A surface crowded with charges poses an awkward problem for an antibody, because every charged group it covers must be compensated for the water it loses. The site considered here, on a single-stranded DNA-binding protein from Actinomycetes, mixed acidic residues and arginines with histidines and small nonpolar patches. All structures and binding changes described below were computed, and none was observed experimentally.

Target sequence: MSGETTTTVVGNLTDDPELHHTPVGPVVSFTVATAARVLDRASGEWKDGDPLFLRCSLWHTPAEHAAASLHRGARVIVTGRLRQRSFETPGGEKRTVIELAADEVGASLRFAPTRVRLPLRDASDGVTPASA

Starting antibody Fv, numbered sequentially along each chain: VH: EVQLQESGPSLVKPSQTLSLTCSVTGDSVTSKTWSWIRKFPGNKLEYMGYIDYDGNTDYHPSLKSRISITRDTSKNQYYLQLNSVTTEDTATYYCASGTGKVWGAGTTVTVSS VL: DIVLTQSPATLSVTPGDSVSLSCRASQSISFLLHWYQQKSHESPRLLIKYAENLLSGIPSRFSGSGSGTDFTLSINSVETEDFGMYFCQQVSTSPKTFGGGTKLEIK

Structure prediction before any mutation:
């Protein structure tokens, strides 16, 4: 069943992620701003192009982790499937939006380090992490 | 910088409709989720509901039959309407961003004959 | 609805004391708990989101811990500007609910 456009986008969050709870599970929404480098043919130099803004959604347990881990300005790598949604405003204007149904979201390490947190979740096993 | 300001009546009679406005500056009313929260006498807080960037709403179940949250993109405002108020709706009403990072100053509404 | 029980209802301390405020949920909410401060005549101020994540601009003397049903807000060396009300909020299940609050007051 191919036909979906799978893509990877890299960029910065425009605001904090928004976590919502629905009957089918948690979902997080966020917008990624990215700018492509374009060649300026007159100068021969690369420069920033116009920004692209892409609304992303991520479901279930990863949504809760993203909401707790990411903030406005965080640089992220998002993979997922592009979806187009069309609708009509109350005034009769047709609108088309492009959204990314995310499969994975990761922090970009290009410009800053990050800390990886080890899971410490199984209260039934009673394990206390060793002092680092 | 995002700022929120509530406006509306300070006194409403029982059985009437409470209507409040939140004016948003520094961001678009369509860019994120916006909520209404109220604080009763005695310091009890209640999350009333929200409107998201798509215009979808979710409401506290106890209010669902009489609450409406709407927005006006041309004025950059969102609204609370609460029908059939009683004295138990006397509270300070706040608008807030969906993450709870930004709050308005609050407006006190008394429901009394 | 998920009930959050905050204790104690009132906590009287001297500036410089270290304190812990408790919030207990009626069922597991994982790490999905926020802490707010509200001083007299002010709006609530978000201090900590998702149990332990301190918001930018909040002094490092504030910290949060816990998961599941038991959560703690800690203030190391209370300062005079810290007196006021503290609320927890669960964001795990609709409707979102708040605790009844803890009043932090000068002894």
């Amino acid at each position: 069943m191919s036909g979906e456009t799978t893509t990877t986008v890299v960029g910065n969050l425009t605001d904090d992620p928004e976590l919502h709870h629905t009957p089918v599970g948690p979902v997080v929404s966020f917008t990624v701003a990215t700018a492509a480098r374009v060649l300026d043919r007159a100068s021969g130099e690369w420069k920033d192009g116009d920004p692209l803004f892409l609304r992303c959604s991520l479901w279930h347990t990863p949504a809760e982790h993203a909401a707790a881990s990411l903030h406005r300005g965080a640089r992220v790598i998002v993979t997922g499937r592009l979806r187009q949604r069309s609708f009509e405003t109350p005034g009769g204007e047709k609108r088309t939006v492009i959204e990314l149904a995310a499969d994975e979201v990761g922090a970009s390490l290009r410009f800053a380090p990050t800390r990886v947190r080890l899971p410490l979740r199984d209260a039934s096993d009673g394990v206390t992490p060793a002092s680092a | 910088e995002v700022q929120l300001q509530e406006s509306g009546p300070s006194l409403v009679k029982p059985s009437q409709t409470l209507s409040l406005t939140c004016s948003v500056t520094g961001d678009s009313v369509t860019s994120k989720t916006w909520s209404w929260i109220r604080k009763f006498p005695g310091n009890k807080l209640e999350y009333m509901g929200y409107i998201d960037y798509d215009g979808n709403t979710d409401y506290h179940p106890s209010l669902k039959s009489r609450i409406s949250i709407t927005r006006d993109t041309s004025k950059n405002q969102y609204y609370l309407q609460l029908n059939s108020v009683t004295t138990e709706d006397t509270a300070t009403y706040y608008c807030a961003s969906g993450t709870g990072k930004v709050w308005g100053a609050g407006t006190t509404v008394t429901v009394s004959s | 609805d998920i009930v959050l029980t905050q204790s104690p209802a009132t906590l009287s301390v001297t500036p410089g004391d270290s304190v812990s405020l408790s919030c207990r949920a009626s069922q597991s909410i994982s790490f999905l708990l926020h802490w707010y401060q509200q001083k007299s005549h002010e709006s609530p101020r978000l201090l900590i989101k998702y149990a332990e994540n301190l918001l930018s601009g909040i002094p490092s003397r504030f910290s949060g811990s816990g998961s599941g049903t038991d959560f703690t807000l800690s203030i190391n060396s209370v300062e005079t500007e810290d007196f006021g009300m503290y609320f927890c909020q669960q964001v795990s299940t609709s409707p979102k609910t708040f605790g009844g609050g803890t009043k932090l007051e000068i002894k």

In the starting model, heavy Lys32 formed a salt bridge with target Asp15, and heavy Lys101 and light Lys49 did so with target Asp16. Heavy Asp54 and light Glu52 paired with target Arg85 and Arg117, respectively. The heavy chain also held the strand at target Glu18 and His20, while the light chain reached target His21 and covered the helix spanning Glu64 to Ala68. Each step was compared with the reference, the best design up to that point.

With light Y50I, engagement with the target was predicted to be severely impaired. Light Tyr50, in CDR-L2, had rested against target Ala67 and Ala68, whereas the variant could not be placed reliably. A branched isoleucine may have been a poor replacement for a broad ring over these small side chains.

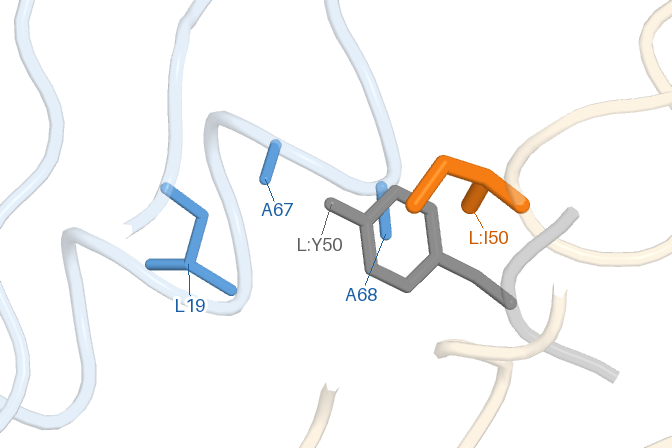
Light Y50I near target Leu19, Ala67 and Ala68, with the old side chain gray, the new one orange and target residues blue. Throughout, dashed lines are the polar contacts of just the one model drawn; the text counts only contacts that most of the models share.

Heavy Y53R/K101H with light Y50K/N53E was evaluated for binding, and the prediction was strongly unfavorable. No dependable complex emerged. The set removed the rings lying against target Arg55 and the alanine pair, replaced a lysine partner of target Asp16 with a mostly neutral histidine, and altered light Asn53, which had hydrogen-bonded to the backbone of target Ala68. No single substitution could be blamed.

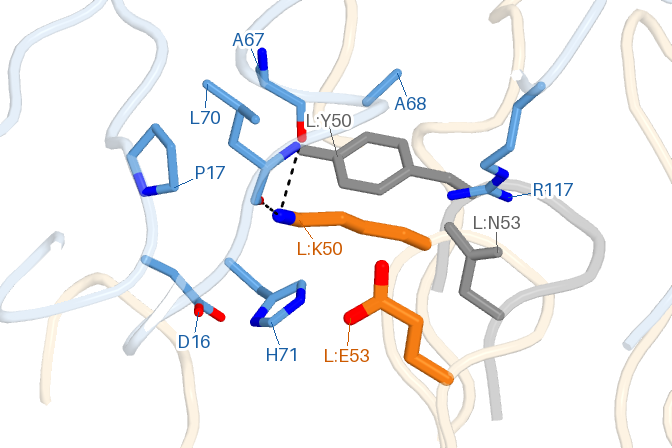
Light Y50K/N53E near target Asp16, Ala67, Ala68 and Arg117.

The computed call for heavy Y53D/D54W/K101H with light F31I was a large loss. Heavy Asp54 and Lys101 gave up the charges that had paired with target Arg85 and Asp16, and light Phe31 lost the ring that had covered target Glu64, His65 and Ala68. Any of these could have mattered, but the new arrangement was too uncertain to interpret.

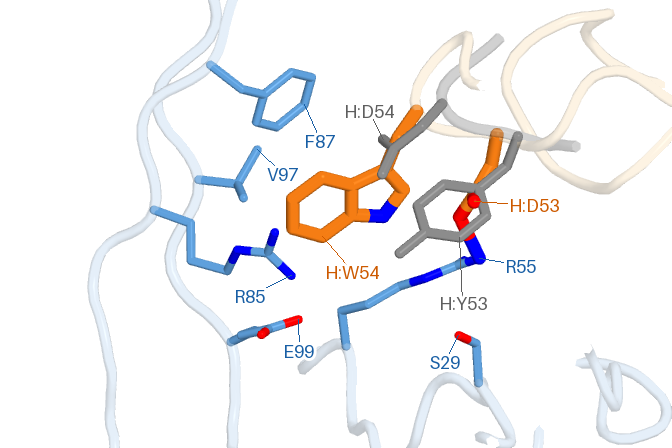
Heavy Y53D/D54W near target Arg55, Arg85, Phe87 and Glu99.

Modeling suggested that, upon heavy D27T/Y53F/T99S with light S92L, the binder lost much of its affinity. Heavy Asp27 had sat near the like charge of target Asp15, heavy Thr99 had only grazed target Asp16 to Glu18, and light Ser92 had made a backbone hydrogen bond to target His21. The old contacts offered no clear explanation, and no trustworthy new ones were available.

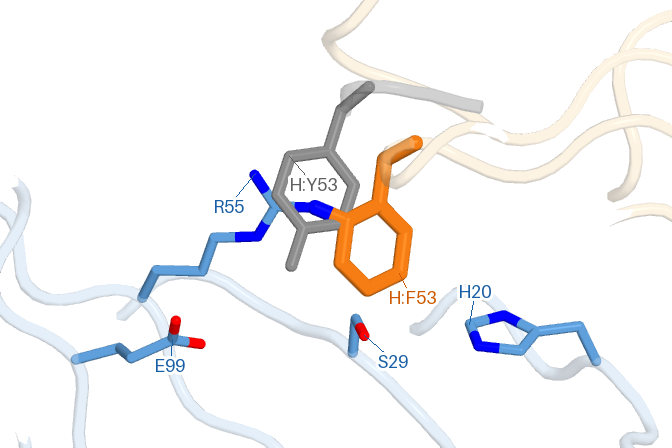
Heavy Y53F near target His20, Ser29, Arg55 and Glu99.

If the binder took on heavy T99R, its engagement was expected to be greatly weakened. An arginine in CDR-H3 might have seemed suited to target Asp16 and Glu18, yet the model found no convincing way to dock it. The small threonine had perhaps occupied a space too confined for a long, charged side chain.

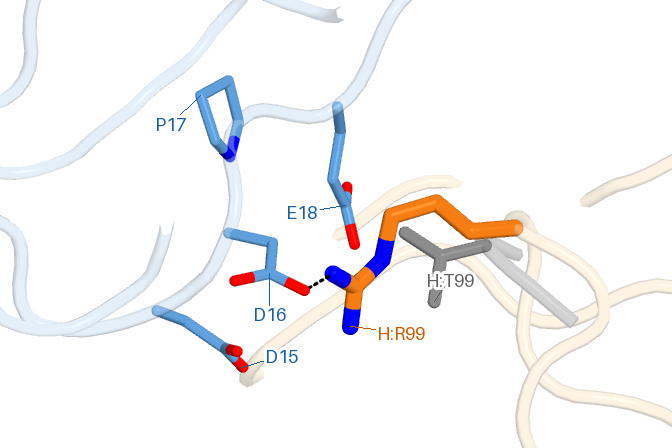
Heavy T99R near target Asp15, Asp16, Pro17 and Glu18.

When heavy T30S/T33D with light N53Q/K96Y was evaluated, the predicted effect was highly unfavorable. Heavy Thr30 and light Lys96 had lacked stable contacts, but heavy Thr33 had hydrogen-bonded to target Glu18 and His20. An aspartate there could have repelled Glu18, although the uncertain binding geometry and the accompanying substitutions left this unproven.

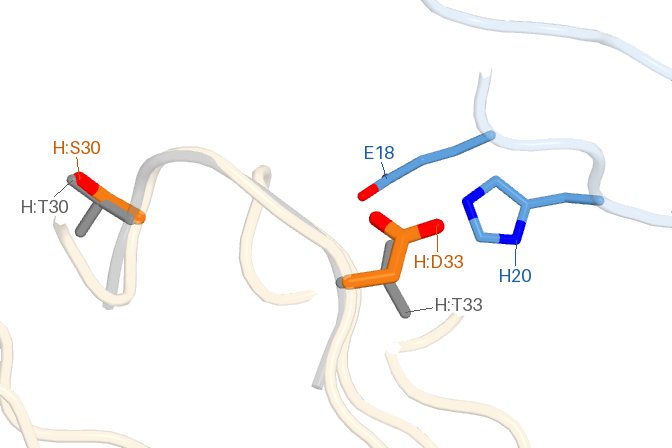
Heavy T30S/T33D, overlaid on the reference pose, near target Glu18 and His20.

The modeled call for heavy Y53F alone was essentially no change. Phenylalanine lay against target Arg55 just as the CDR-H2 tyrosine had, implying that the hydroxyl was dispensable. This substitution was therefore unlikely to explain, by itself, the earlier loss in which it took part. The reference kept tyrosine.

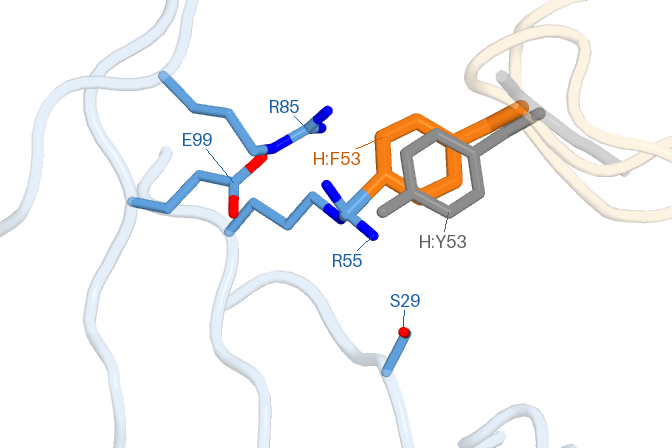
Heavy Y53F near target Ser29, Arg55, Arg85 and Glu99.

Modeling suggested that light Y50N cost the binder much of its affinity. The ring over target Ala67 and Ala68 was gone, and the complex was again poorly defined. Since neither nonpolar isoleucine nor polar asparagine could stand in for tyrosine, its size and flat shape probably mattered.

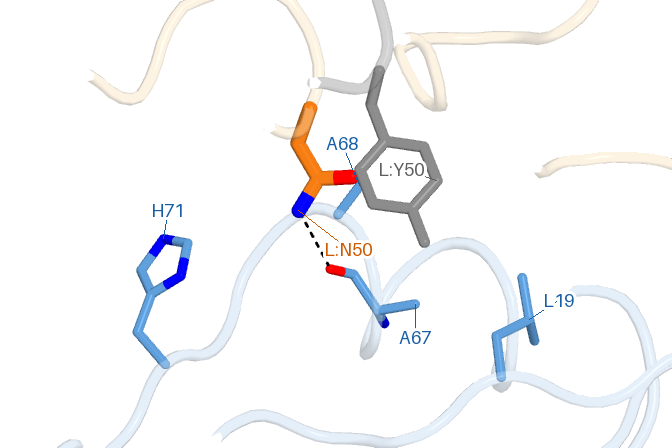
Light Y50N near target Leu19, Ala67, Ala68 and His71.

With heavy Y53L, engagement was predicted to be preserved. Leucine maintained the contact with target Arg55, and neighboring heavy Asp54 gained a salt bridge to that arginine. An aromatic ring thus appeared unnecessary here, but the substitution brought no advantage and was not adopted.

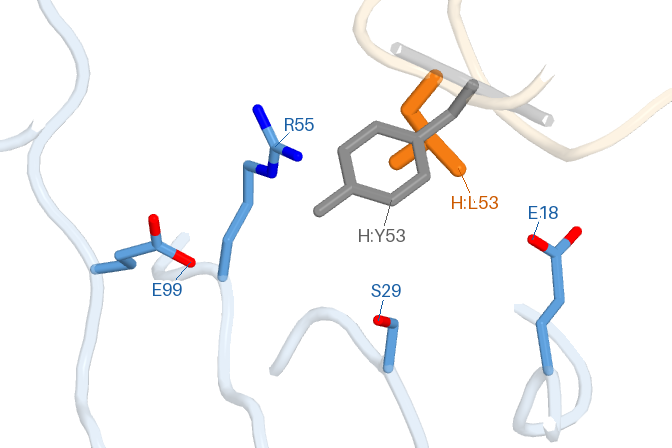
Heavy Y53L near target Glu18, Ser29, Arg55 and Glu99.

Heavy Y53T was evaluated, and the computed verdict was neutral. The shorter threonine merely brushed target Glu18 and Arg55, while heavy Asp54 again paired with Arg55. That pairing may have offset the lost packing, or the packing may have contributed little. The reference was unchanged.

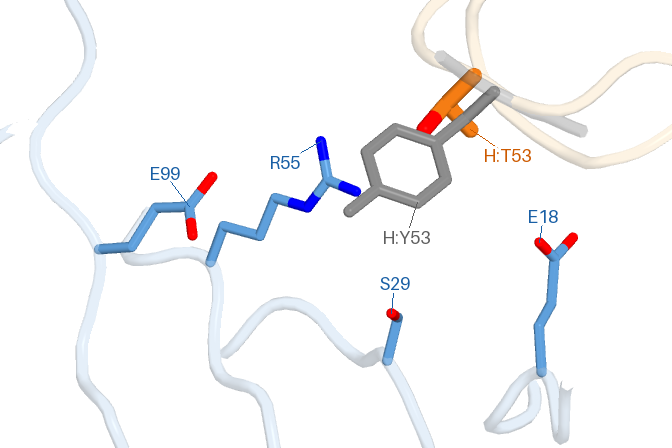
Heavy Y53T near target Glu18, Ser29, Arg55 and Glu99.

The predicted call for heavy K32H/T33V/Y50M with light F31Y was a loss. The set removed the charge facing target Asp15, the threonine hydroxyl beside target Glu18 and a ring against target His20, while adding a hydroxyl near the target helix. Weaker polar anchoring was a plausible cause, but the variant's placement was doubtful and the effects were inseparable.

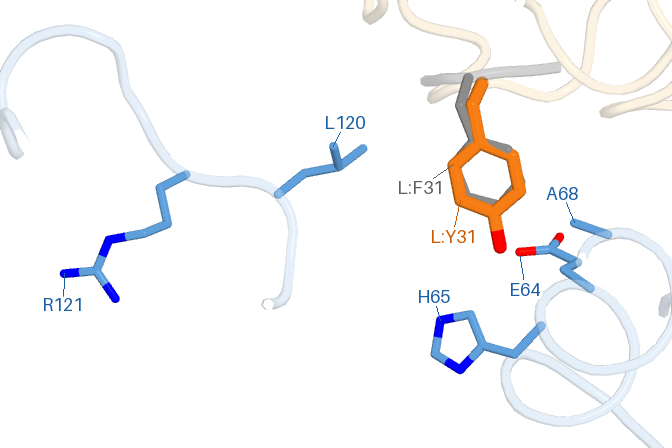
Light F31Y near target Glu64, His65 and Ala68.

Modeling suggested that, upon heavy D58Y, the binder gained affinity. Neither aspartate nor tyrosine at this CDR-H2 position touched the target consistently, so the contacts did not explain the gain. The variant became the reference.

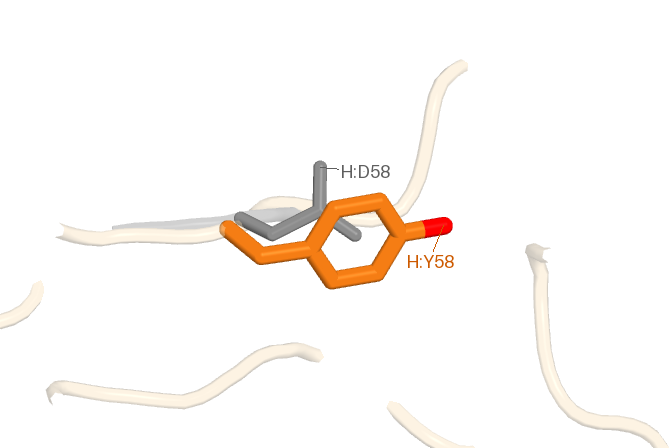
Heavy D58Y, with no target residue close enough to be drawn.

If this reference took on heavy G98F, its engagement was expected to be enhanced. The CDR-H3 glycine had made no lasting contact, whereas phenylalanine settled against target Glu18, Leu19 and His20. The newly buried surface apparently outweighed the loss of the hydrogen bond from heavy Thr33 to target His20. This substitution was also carried forward.

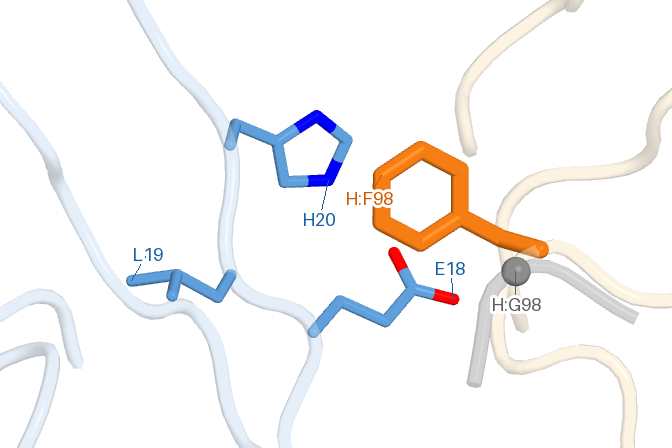
Heavy G98F near target Glu18, Leu19 and His20.

Heavy D54E with light N53V/V91R/K96Y was evaluated, and the prediction was favorable. Heavy Glu54 kept the salt bridge to target Arg85 and remained near the like-charged Glu99, but lacked the contact that the aspartate had made with target Phe87 in the reference. Light Val53 gave up the hydrogen bond to target Ala68, and light Arg91 had no persistent partner. As the binder shifted, the backbone hydrogen bonds from light positions 91 and 92 to target His21 gave way to one from light Ser94. Light Tyr96, previously an unengaged lysine, lay against His21 and hydrogen-bonded to its backbone, while light Leu32 and Tyr50 reached target Leu19. This repacking may have underlain the gain, although no substitution was isolated and K96Y had also appeared in an unfavorable set. The whole set was retained.

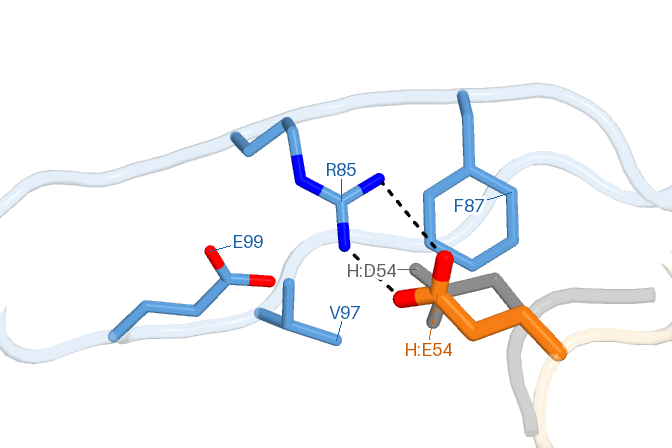
Heavy D54E near target Arg85, Phe87, Val97 and Glu99.

The best design overall thus carried heavy D54E/D58Y/G98F and light N53V/V91R/K96Y. It had a confidently modeled interface and was predicted to bind far better than the starting antibody.

Final sequences: VH: EVQLQESGPSLVKPSQTLSLTCSVTGDSVTSKTWSWIRKFPGNKLEYMGYIDYEGNTYYHPSLKSRISITRDTSKNQYYLQLNSVTTEDTATYYCASFTGKVWGAGTTVTVSS VL: DIVLTQSPATLSVTPGDSVSLSCRASQSISFLLHWYQQKSHESPRLLIKYAEVLLSGIPSRFSGSGSGTDFTLSINSVETEDFGMYFCQQRSTSPYTFGGGTKLEIK

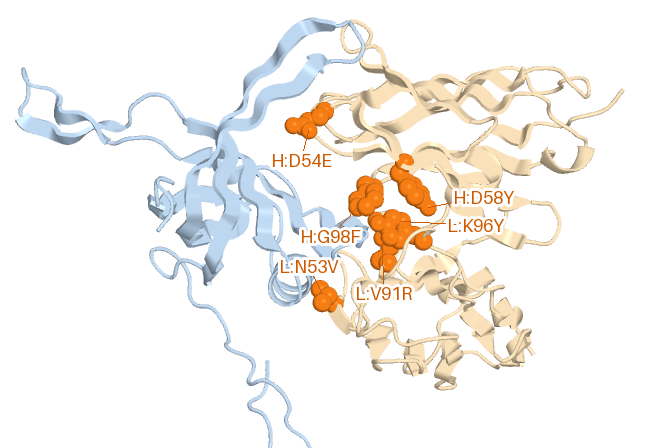
The final complex, with the target pale blue, the binder pale orange and side chains differing from the start shown as orange spheres.

Taken together, the predictions favored aromatic cover of the target's Glu18 to His21 strand and nearby helix. The clearest evidence supported phenylalanine at heavy 98 and tyrosine at light 50, with tyrosine at heavy 58 helping for reasons unexplained. Heavy Tyr50 against target His20, light Tyr96 against His21, light Phe31 on the helix and the hydrogen bonding of heavy Thr33 to target Glu18 completed this core, though none was tested alone. Around it, the favored designs kept lysines at heavy 32 and 101 facing target Asp15 and Asp16, and acidic residues at heavy 54 and light 52 facing target Arg85 and Arg117. Heavy 53 tolerated several uncharged side chains. The predictions argued against replacing the ring at light 50 or placing arginine at heavy 99 and, less specifically, against sets of substitutions that stripped away the existing salt bridges or the hydroxyl of heavy Thr33.